Reshaping a nanobody against a BON domain

The surface this nanobody covers is made of beta strands, an adjoining helix and nearby loops on a BON domain-containing protein from Pseudomonadota. Every structure and binding outcome below is computed rather than measured.

Target sequence: MDVTEHVKTALQNNDALKGFDITVVTLKGDVRLMGQLDSQAQIDEAIRIARSSDGAHSIHDELTLKK

Starting binder: QVQLVESGGGPVEAGGSLRLSCAASGRTDLIAFMAWFRQAPGKEREFLSVLNPRTGTTSIADSVKGRFTMSRDPAKITVYLQMNGLKPEDTAVYYCAALRRGYIYDADDLSDYADWGQGTQVTVSS

Computed backbone of the complex, before any changes:
């Protein structure tokens, strides 16, 4: 399972995150995320998922909180 | 919808430099990432670089790392490709493309890109 499929599966299976428009683009081990979430805890979880993916080498998050 | 227009191509001598531009218009609020590709005659379209146009953070293909740099205009949804040390094998049509927000993409998968410009020709003479 490559980095893209690992991140896709983990985000889709996460109950706290699966209802949000999180955009991800990967290039090899380089993972970039953007989107708006409801809490810092959700942002931290998305970053943790990306960082924990086998083959991920750098994480660039542009996630923000909804008002 | 989203319109992408490339410019800056043309003839250039080997060892020279060019700067390509891609201006986005229309529903630019839908754009998450912008990318550069190229297609040499008889070859498949090749990924070069991807960038978030609002922050300027980039990933670049190993084949052009050190020679090509992607950047953006912080004032508008416009991205650039600076090409240095050009070689005849860099001759190609260069395309701008965009990824829309809300999905999960592989940057070098052509089928993931919904929005494409018409391309700009770069011709490098020896």
């Amino acid at each position: 399972m490559d980095v893209t499929e690992h991140v896709k599966t983990a985000l889709q299976n996460n109950d706290a995150l699966k209802g949000f428009d999180i955009t991800v683009v990967t290039l090899k081990g380089d993972v970039r995320l953007m989107g708006q979430l409801d809490s810092q805890a959700q942002i931290d979880e998305a970053i943790r998922i990306a960082r924990s993916s086998d083959g991920a080498h750098s994480i660039h998050d542009e996630l923000t909180l909804k008002k | 919808q989203v319109q992408l227009v490339e410019s800056g191509g043309g003839p250039v001598e080997a060892g020279g430099s060019l700067r390509l531009s891609c201006a986005a218009s229309g529903r630019t609020d839908l754009i998450a990432f912008m990318a550069w590709f190229r297609q040499a005659p008889g070859k498949e379209r090749e990924f070069l670089s991807v960038l978030n146009p609002r922050t300027g953070t980039t990933s670049i293909a190993d084949s052009v790392k050190g020679r090509f740099t992607m950047s953006r205009d912080p004032a508008k949804i416009t991205v650039y490709l600076q090409m240095n040390g050009l070689k005849p094998e860099d001759t190609a049509v260069y395309y701008c493309a965009a990824l829309r927000r809300g999905y999960i993409y592989d940057a070098d998968d052509l089928s993931d890109y919904a929005d494409w410009g018409q391309g700009t020709q770069v011709t490098v003479s020896s």

Numbering runs sequentially along each chain, without an antibody scheme. At the start, the binder's CDR3 loop pairs its backbone with target strand residues V24 and T26 and reaches the helix at K8 and L11. CDR1 rests on target T23, V25, R32 and M34, while CDR2 hydrogen-bonds to target D30, R32 and E62. Each step changes the incumbent, the best design so far. Changes are always in the binder, and the target's residues are marked as such.

1. Problem: Claim: the variant with R101K and I104V, both in CDR3, and the starting design bind about equally. True or false? Solution: False; the variant is predicted to bind far better and becomes the incumbent. I104 packs on target K8, L11 and V24, whereas V104 trades L11 for V7. Position 101 only grazes target T23 either way. The shorter valine may sit better between helix and strand, though the two changes cannot be separated.

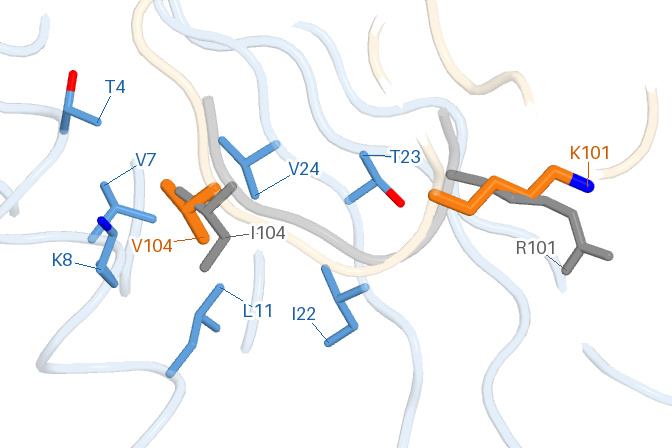
I104V and R101K near target V7, K8, L11, T23 and V24, with old side chains gray, new ones orange and target residues blue. The close-ups each come from a single predicted structure, whose polar contacts are dashed; only those that persist from model to model count as bonds in the text.

2. Problem: Do F33W in CDR1 and V104I and A107P in CDR3 make the association less stable? Solution: Yes, it is predicted to be far less stable, and no reliable pose emerges. In the incumbent, F33 covers target T23, V25, R32 and M34, and A107 pairs its backbone with target T26. Tryptophan may be too bulky, and proline lacks a backbone NH, but the cause remains uncertain.

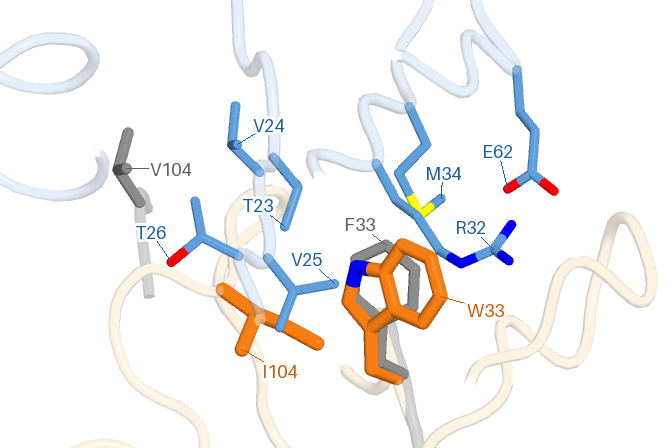
F33W and V104I laid onto the earlier pose, near target T23, V24, V25, R32 and M34.

3. Problem: Would the binder bind better or worse after T57R and S59A in CDR2? Solution: Worse, by prediction. T57 hydrogen-bonds to target R32 and E62; arginine forms a salt bridge with E62 but brings positive charge close to R32. Alanine gives up the hydrogen bonds from S59 to target D30 and R32. Losing that hydroxyl plausibly costs more than the salt bridge returns.

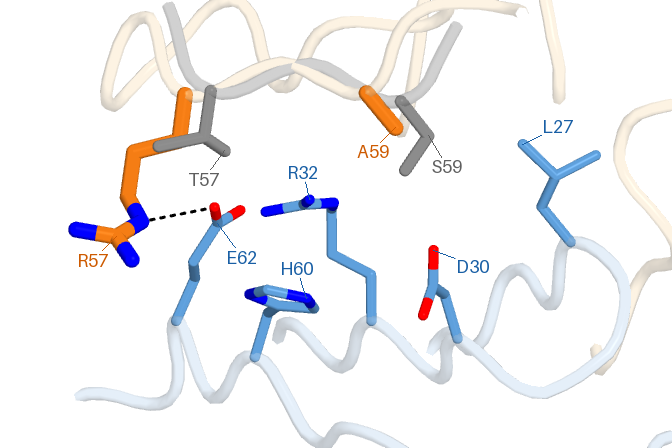
T57R and S59A near target D30, R32 and E62.

4. Problem: Are L99F, Y105L and D108T in CDR3 a gain-of-affinity combination? Solution: No, predicted affinity falls sharply, and the complex cannot be modelled with confidence. The incumbent lays L99 on target V25, Y105 on target T23 and V25, and D108 on target L27. All three changes reshape side chains along one strand, so none can be singled out.

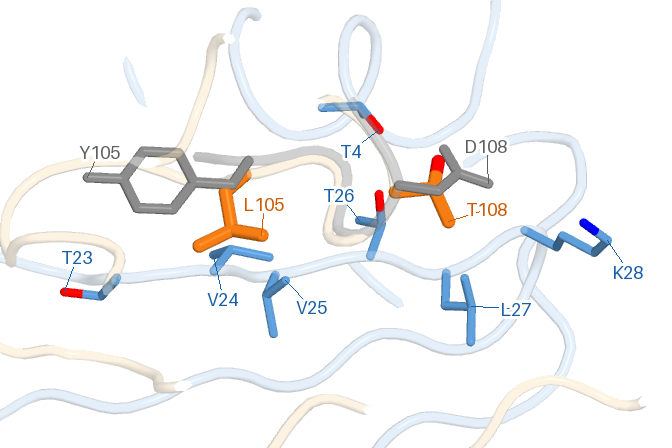
Y105L and D108T laid onto the earlier pose, near target T23, V25 and L27.

5. Problem: Is the variant with S59N and Y105L predicted to bind more strongly? Solution: No, far more weakly. N59 still hydrogen-bonds to target D30 and R32, and L105 keeps the backbone pairing. However, binder residues 32, 33 and 105 all stop packing on target T23, and T57 loses its bond to target E62. A new salt bridge from D108 to target K28 apparently cannot compensate.

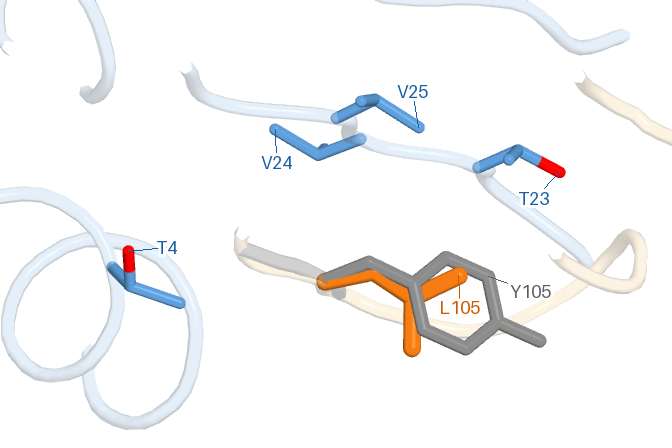
Y105L near target T23, V24 and V25.

6. Problem: What is the effect of A32G, T58A and Y103G, one in each CDR? Solution: Positive, as predicted binding improves, and this becomes the incumbent. Positions 58 and 103 bond through their backbones to target R32 and V24 respectively, and those bonds survive. G32 comes off target T23, while F33 gains target V24 and N52 gains target M34. Smaller side chains may let the loops settle, although Y105 loses packing on target V25 and T57 on target E62.

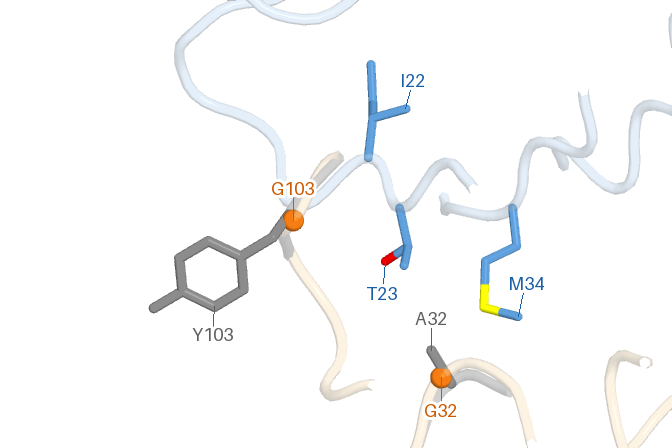
Y103G and A32G near target I22, T23 and M34.

7. Problem: Claim: the variant with N52R, S59Q and A107N binds about as well as the incumbent. True or false? Solution: False; it is predicted to bind far worse. R52 turns a hydrogen bond with target E62 into a salt bridge, and N107 adds packing on target V25. But Q59 bonds to target D30 instead of R32, and T57 loses R32 too. The longer side chains may disturb the polar network around that arginine.

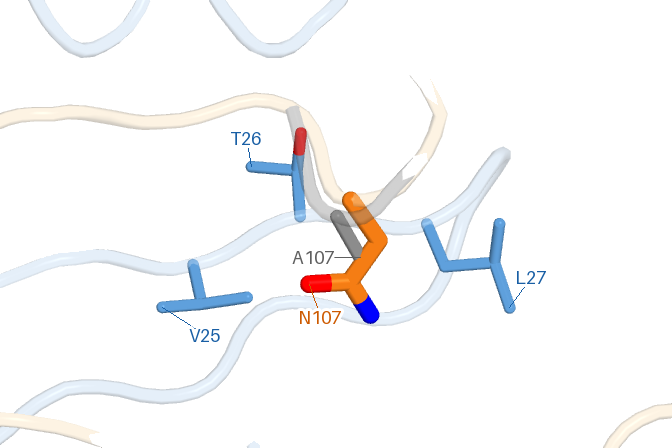
A107N near target V25, T26 and L27.

8. Problem: Do S59P and V104G make the association less stable? Solution: Yes, modelled stability drops. Proline packs on target R32 but cannot replace serine's hydrogen bond, and T57 and A58 lose their bonds to it as well. Glycine removes valine's packing on target V7, K8 and V24. Either loss could explain the result.

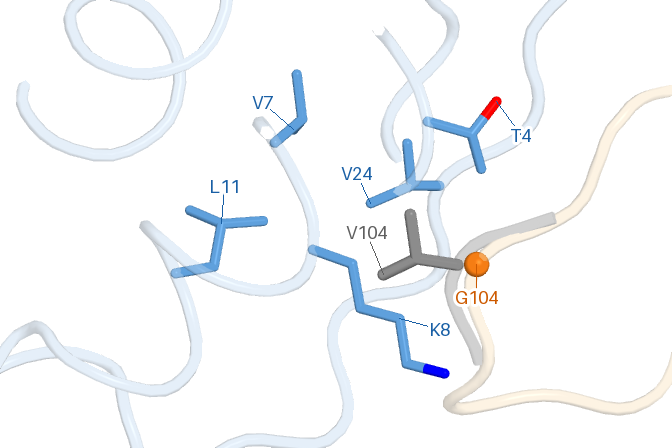
V104G near target V7, K8 and V24.

9. Problem: Would the binder bind better or worse after G32Y, G103V and V104Q? Solution: Far worse, the prediction suggests, with no trustworthy pose. Both glycines acquire bulk, and a polar amide replaces the valine that packs on target V7, K8 and V24. Crowding and poorer nonpolar contact are possible reasons, but there are no new contacts to check.

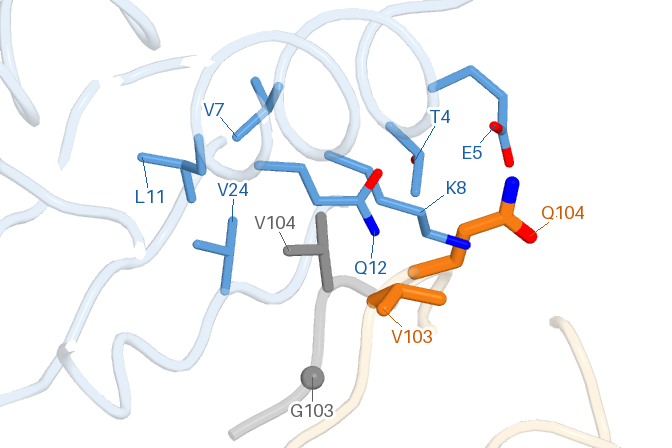
V104Q and G103V laid onto the earlier pose, near target V7, K8, L11 and V24.

10. Problem: Are G32N, F33Y and T57V a gain-of-affinity combination? Solution: No, predicted affinity is much lower. N32 adds a hydrogen bond to target T23, and Y33 adds one to target E62 while losing target V24. V57 packs on target R32 where threonine bonded to it. The new bonds may not repay the lost contacts and the cost of taking polar groups out of water.

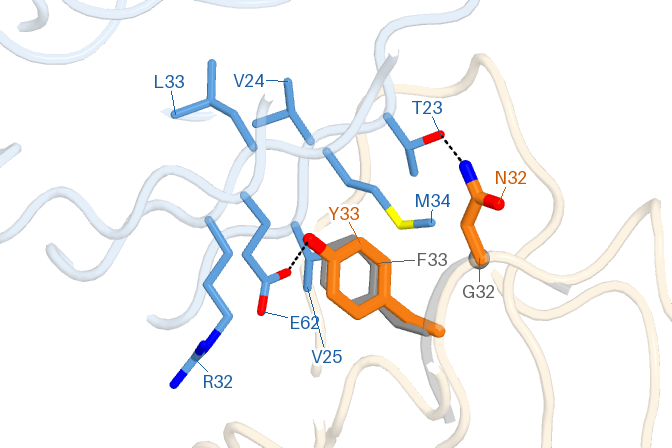
F33Y and G32N near target T23, V24, M34 and E62.

11. Problem: Is the variant with T57I and Y105E predicted to bind more strongly? Solution: No, far more weakly, and its placement is uncertain. Isoleucine lacks the hydroxyl that T57 offers target R32. Glutamate puts a charge where Y105 pairs with target V24 and T26, an uncharged stretch that may accommodate it poorly.

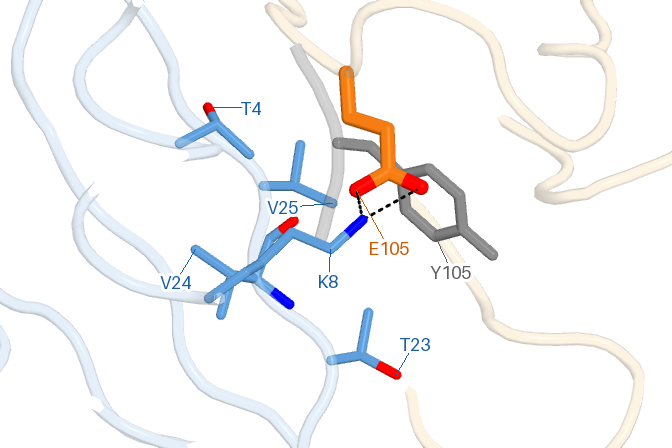
Y105E near target T23, V24 and V25.

12. Problem: What is the effect of R100Y and Y105M in CDR3? Solution: Negative, and strongly so in the prediction. Position 100 only brushes target T23 before and after, and M105 keeps the backbone bonds. F33 loses target V24 and N52 loses target M34, while D108 gains a salt bridge to target K28. These modest shifts do not readily explain so large a drop.

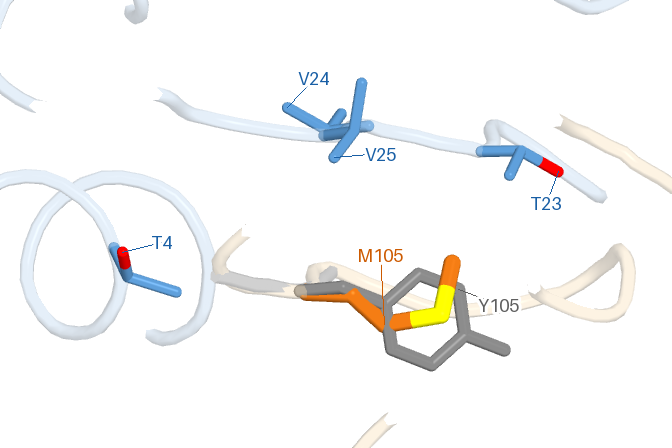
Y105M near target T23, V24 and V25.

13. Problem: Claim: the variant with F33L, S59G and Y105S binds about as well as the incumbent. True or false? Solution: False; predicted binding is far worse. L33 no longer reaches target T23 or V24, and G59 cannot keep serine's bond to target R32. S105 preserves the backbone pairing, but V104 slips off target V7. Shrinking these side chains probably leaves the interface underfilled.

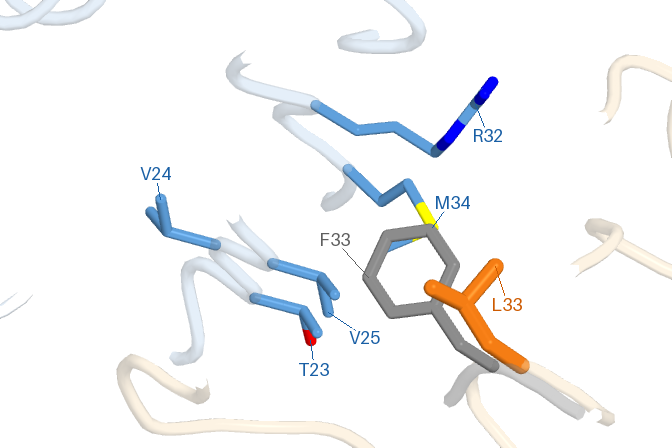
F33L near target T23, V24, V25, R32 and M34.

14. Problem: Do G32R, F33L and R100H make the association less stable? Solution: Yes, much less stable in the model. The binder's new arginine bonds to target T23, and position 100 remains peripheral. L33 keeps only target V25 and M34 of the phenylalanine's broad footprint. N52 also loses packing and T55 loses its bond to target E62, suggesting that the disturbance spreads from CDR1 into CDR2.

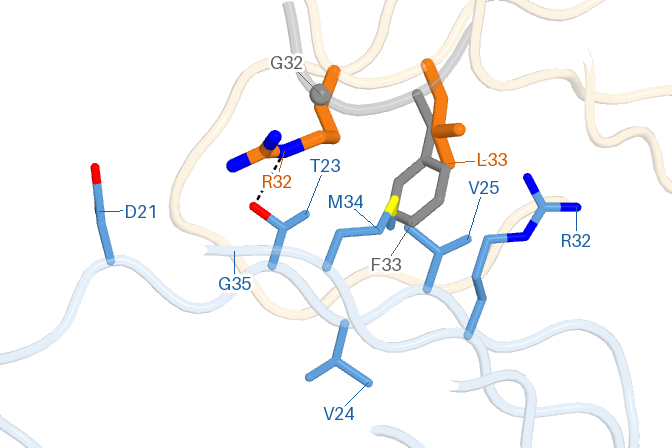
F33L and G32R near target T23, V25, R32 and M34.

15. Problem: Would the binder bind better or worse after G103M, V104I and D106N? Solution: Far worse, according to the prediction. M103 keeps the backbone bond to target V24, but I104 loses valine's contact with target V7. N106 removes a like-charge pairing with target D2, yet gives up the aspartate's packing on target T4. A looser fit against the helix may outweigh the electrostatic relief.

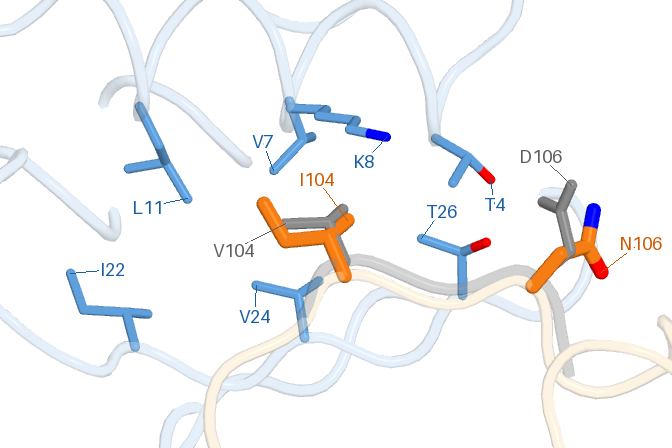
V104I and D106N near target T4, V7, K8 and V24.

16. Problem: Are S59Q, Y105W and A107D a gain-of-affinity combination? Solution: No, computed affinity drops steeply, and no dependable pose is found. The changes lengthen the serine that bonds to target R32, enlarge the ring over the paired strand, and put a charge where A107 packs on target L27. Any of them could be responsible.

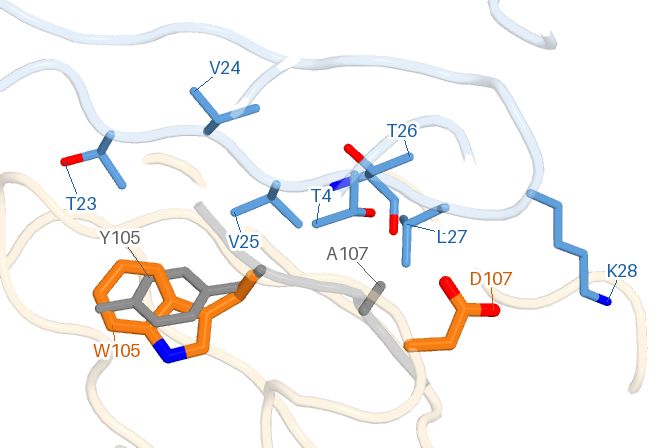
Y105W and A107D near target V24, V25, T26 and L27.

17. Problem: Is the variant with K101H and V104N predicted to bind more strongly? Solution: No, far more weakly. Where lysine made little contact, H101 bonds to target D21, as does the G102 backbone. However, N104 loses target V7, and Y105 loses a backbone bond to target T26. The new bonds at the rim seem a poor exchange for nonpolar packing near the centre.

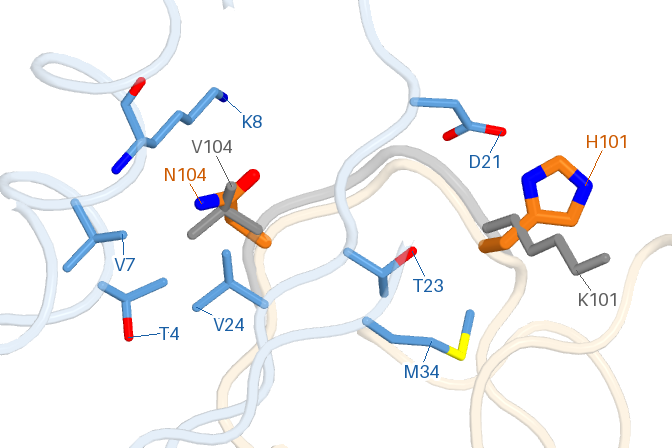
V104N and K101H near target V7, K8, D21 and V24.

18. Problem: What is the effect of K101L, V104S and Y105H? Solution: Negative, with a large predicted loss. L101 gains target M34, and H105 packs on target V25 but loses a bond to target T26. S104 retains only target K8, giving up V7 and V24. Serine is probably too small and polar to fill this space.

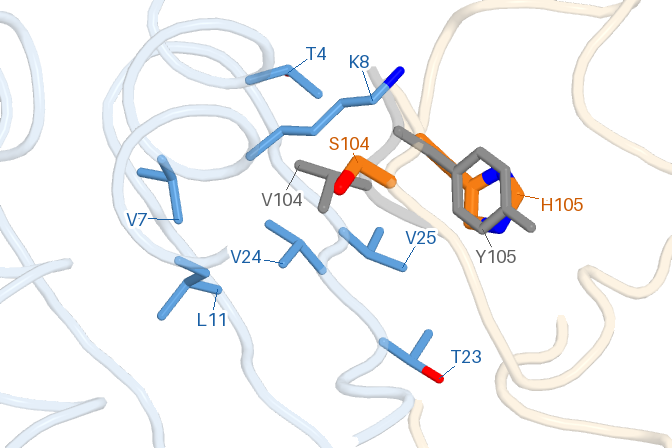
Y105H and V104S near target V7, K8, V24 and V25.

19. Problem: Claim: the variant with T57R, D109N and L110P binds about as well as the incumbent. True or false? Solution: False; it is predicted to bind better and becomes the incumbent. R57 trades threonine's bond to target R32 for packing on target E62, and R54 gains a bond to the E62 backbone. Positions 109 and 110 make no lasting target contact, so any contribution is likely indirect, perhaps through CDR3 shape. Unlike in step 3, T57R comes with S59 intact, but the other differences prevent assigning credit.

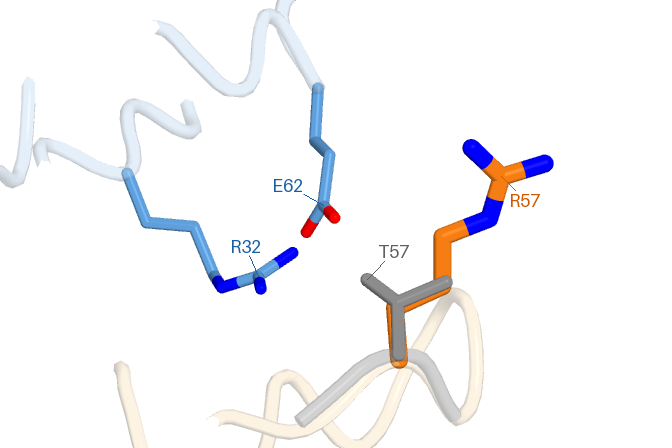
T57R near target R32 and E62.

The best design overall comes from step 19 and carries A32G, T57R, T58A, R101K, Y103G, I104V, D109N and L110P. It is predicted to bind far better than the start, with a confidently modelled interface.

Final binder: QVQLVESGGGPVEAGGSLRLSCAASGRTDLIGFMAWFRQAPGKEREFLSVLNPRTGRASIADSVKGRFTMSRDPAKITVYLQMNGLKPEDTAVYYCAALRKGGVYDADNPSDYADWGQGTQVTVSS

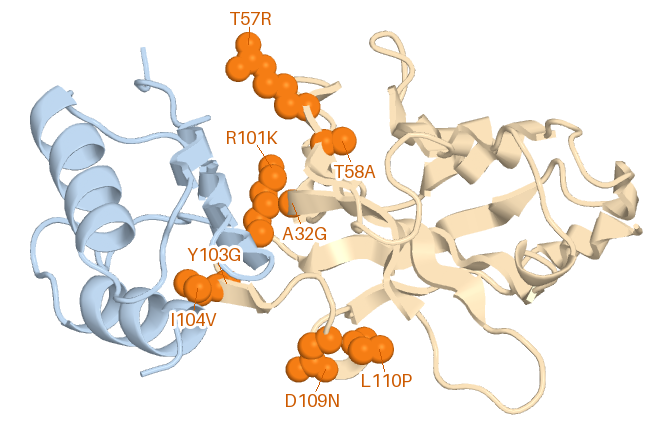
The whole final complex, with the target pale blue, the binder pale orange and side chains that differ from the start as orange spheres.

What does this target want? Every step combines changes, so these preferences are inferences. The predictions favor a CDR3 backbone that pairs with target V24 and T26 through binder positions 103, 105 and 107. They favor glycine at 103, a compact nonpolar valine at 104 against target V7, K8 and V24, tyrosine at 105, and alanine at 107 against target L27. In CDR1 they favor phenylalanine at 33, spanning target T23, V24, V25, R32 and M34, with glycine beside it at 32. In CDR2 they favor a small hydroxyl at 59 for target D30 and R32, and polar partners at 52 and 55 for target E62, with threonine or arginine at 57.

The predictions disfavor every variant that replaces F33, S59, Y105 or A107, as well as those with polar residues or glycine at 104, or added bulk at 32 and 103. An extra hydrogen bond or salt bridge is not expected to help if it comes at the expense of this central fit.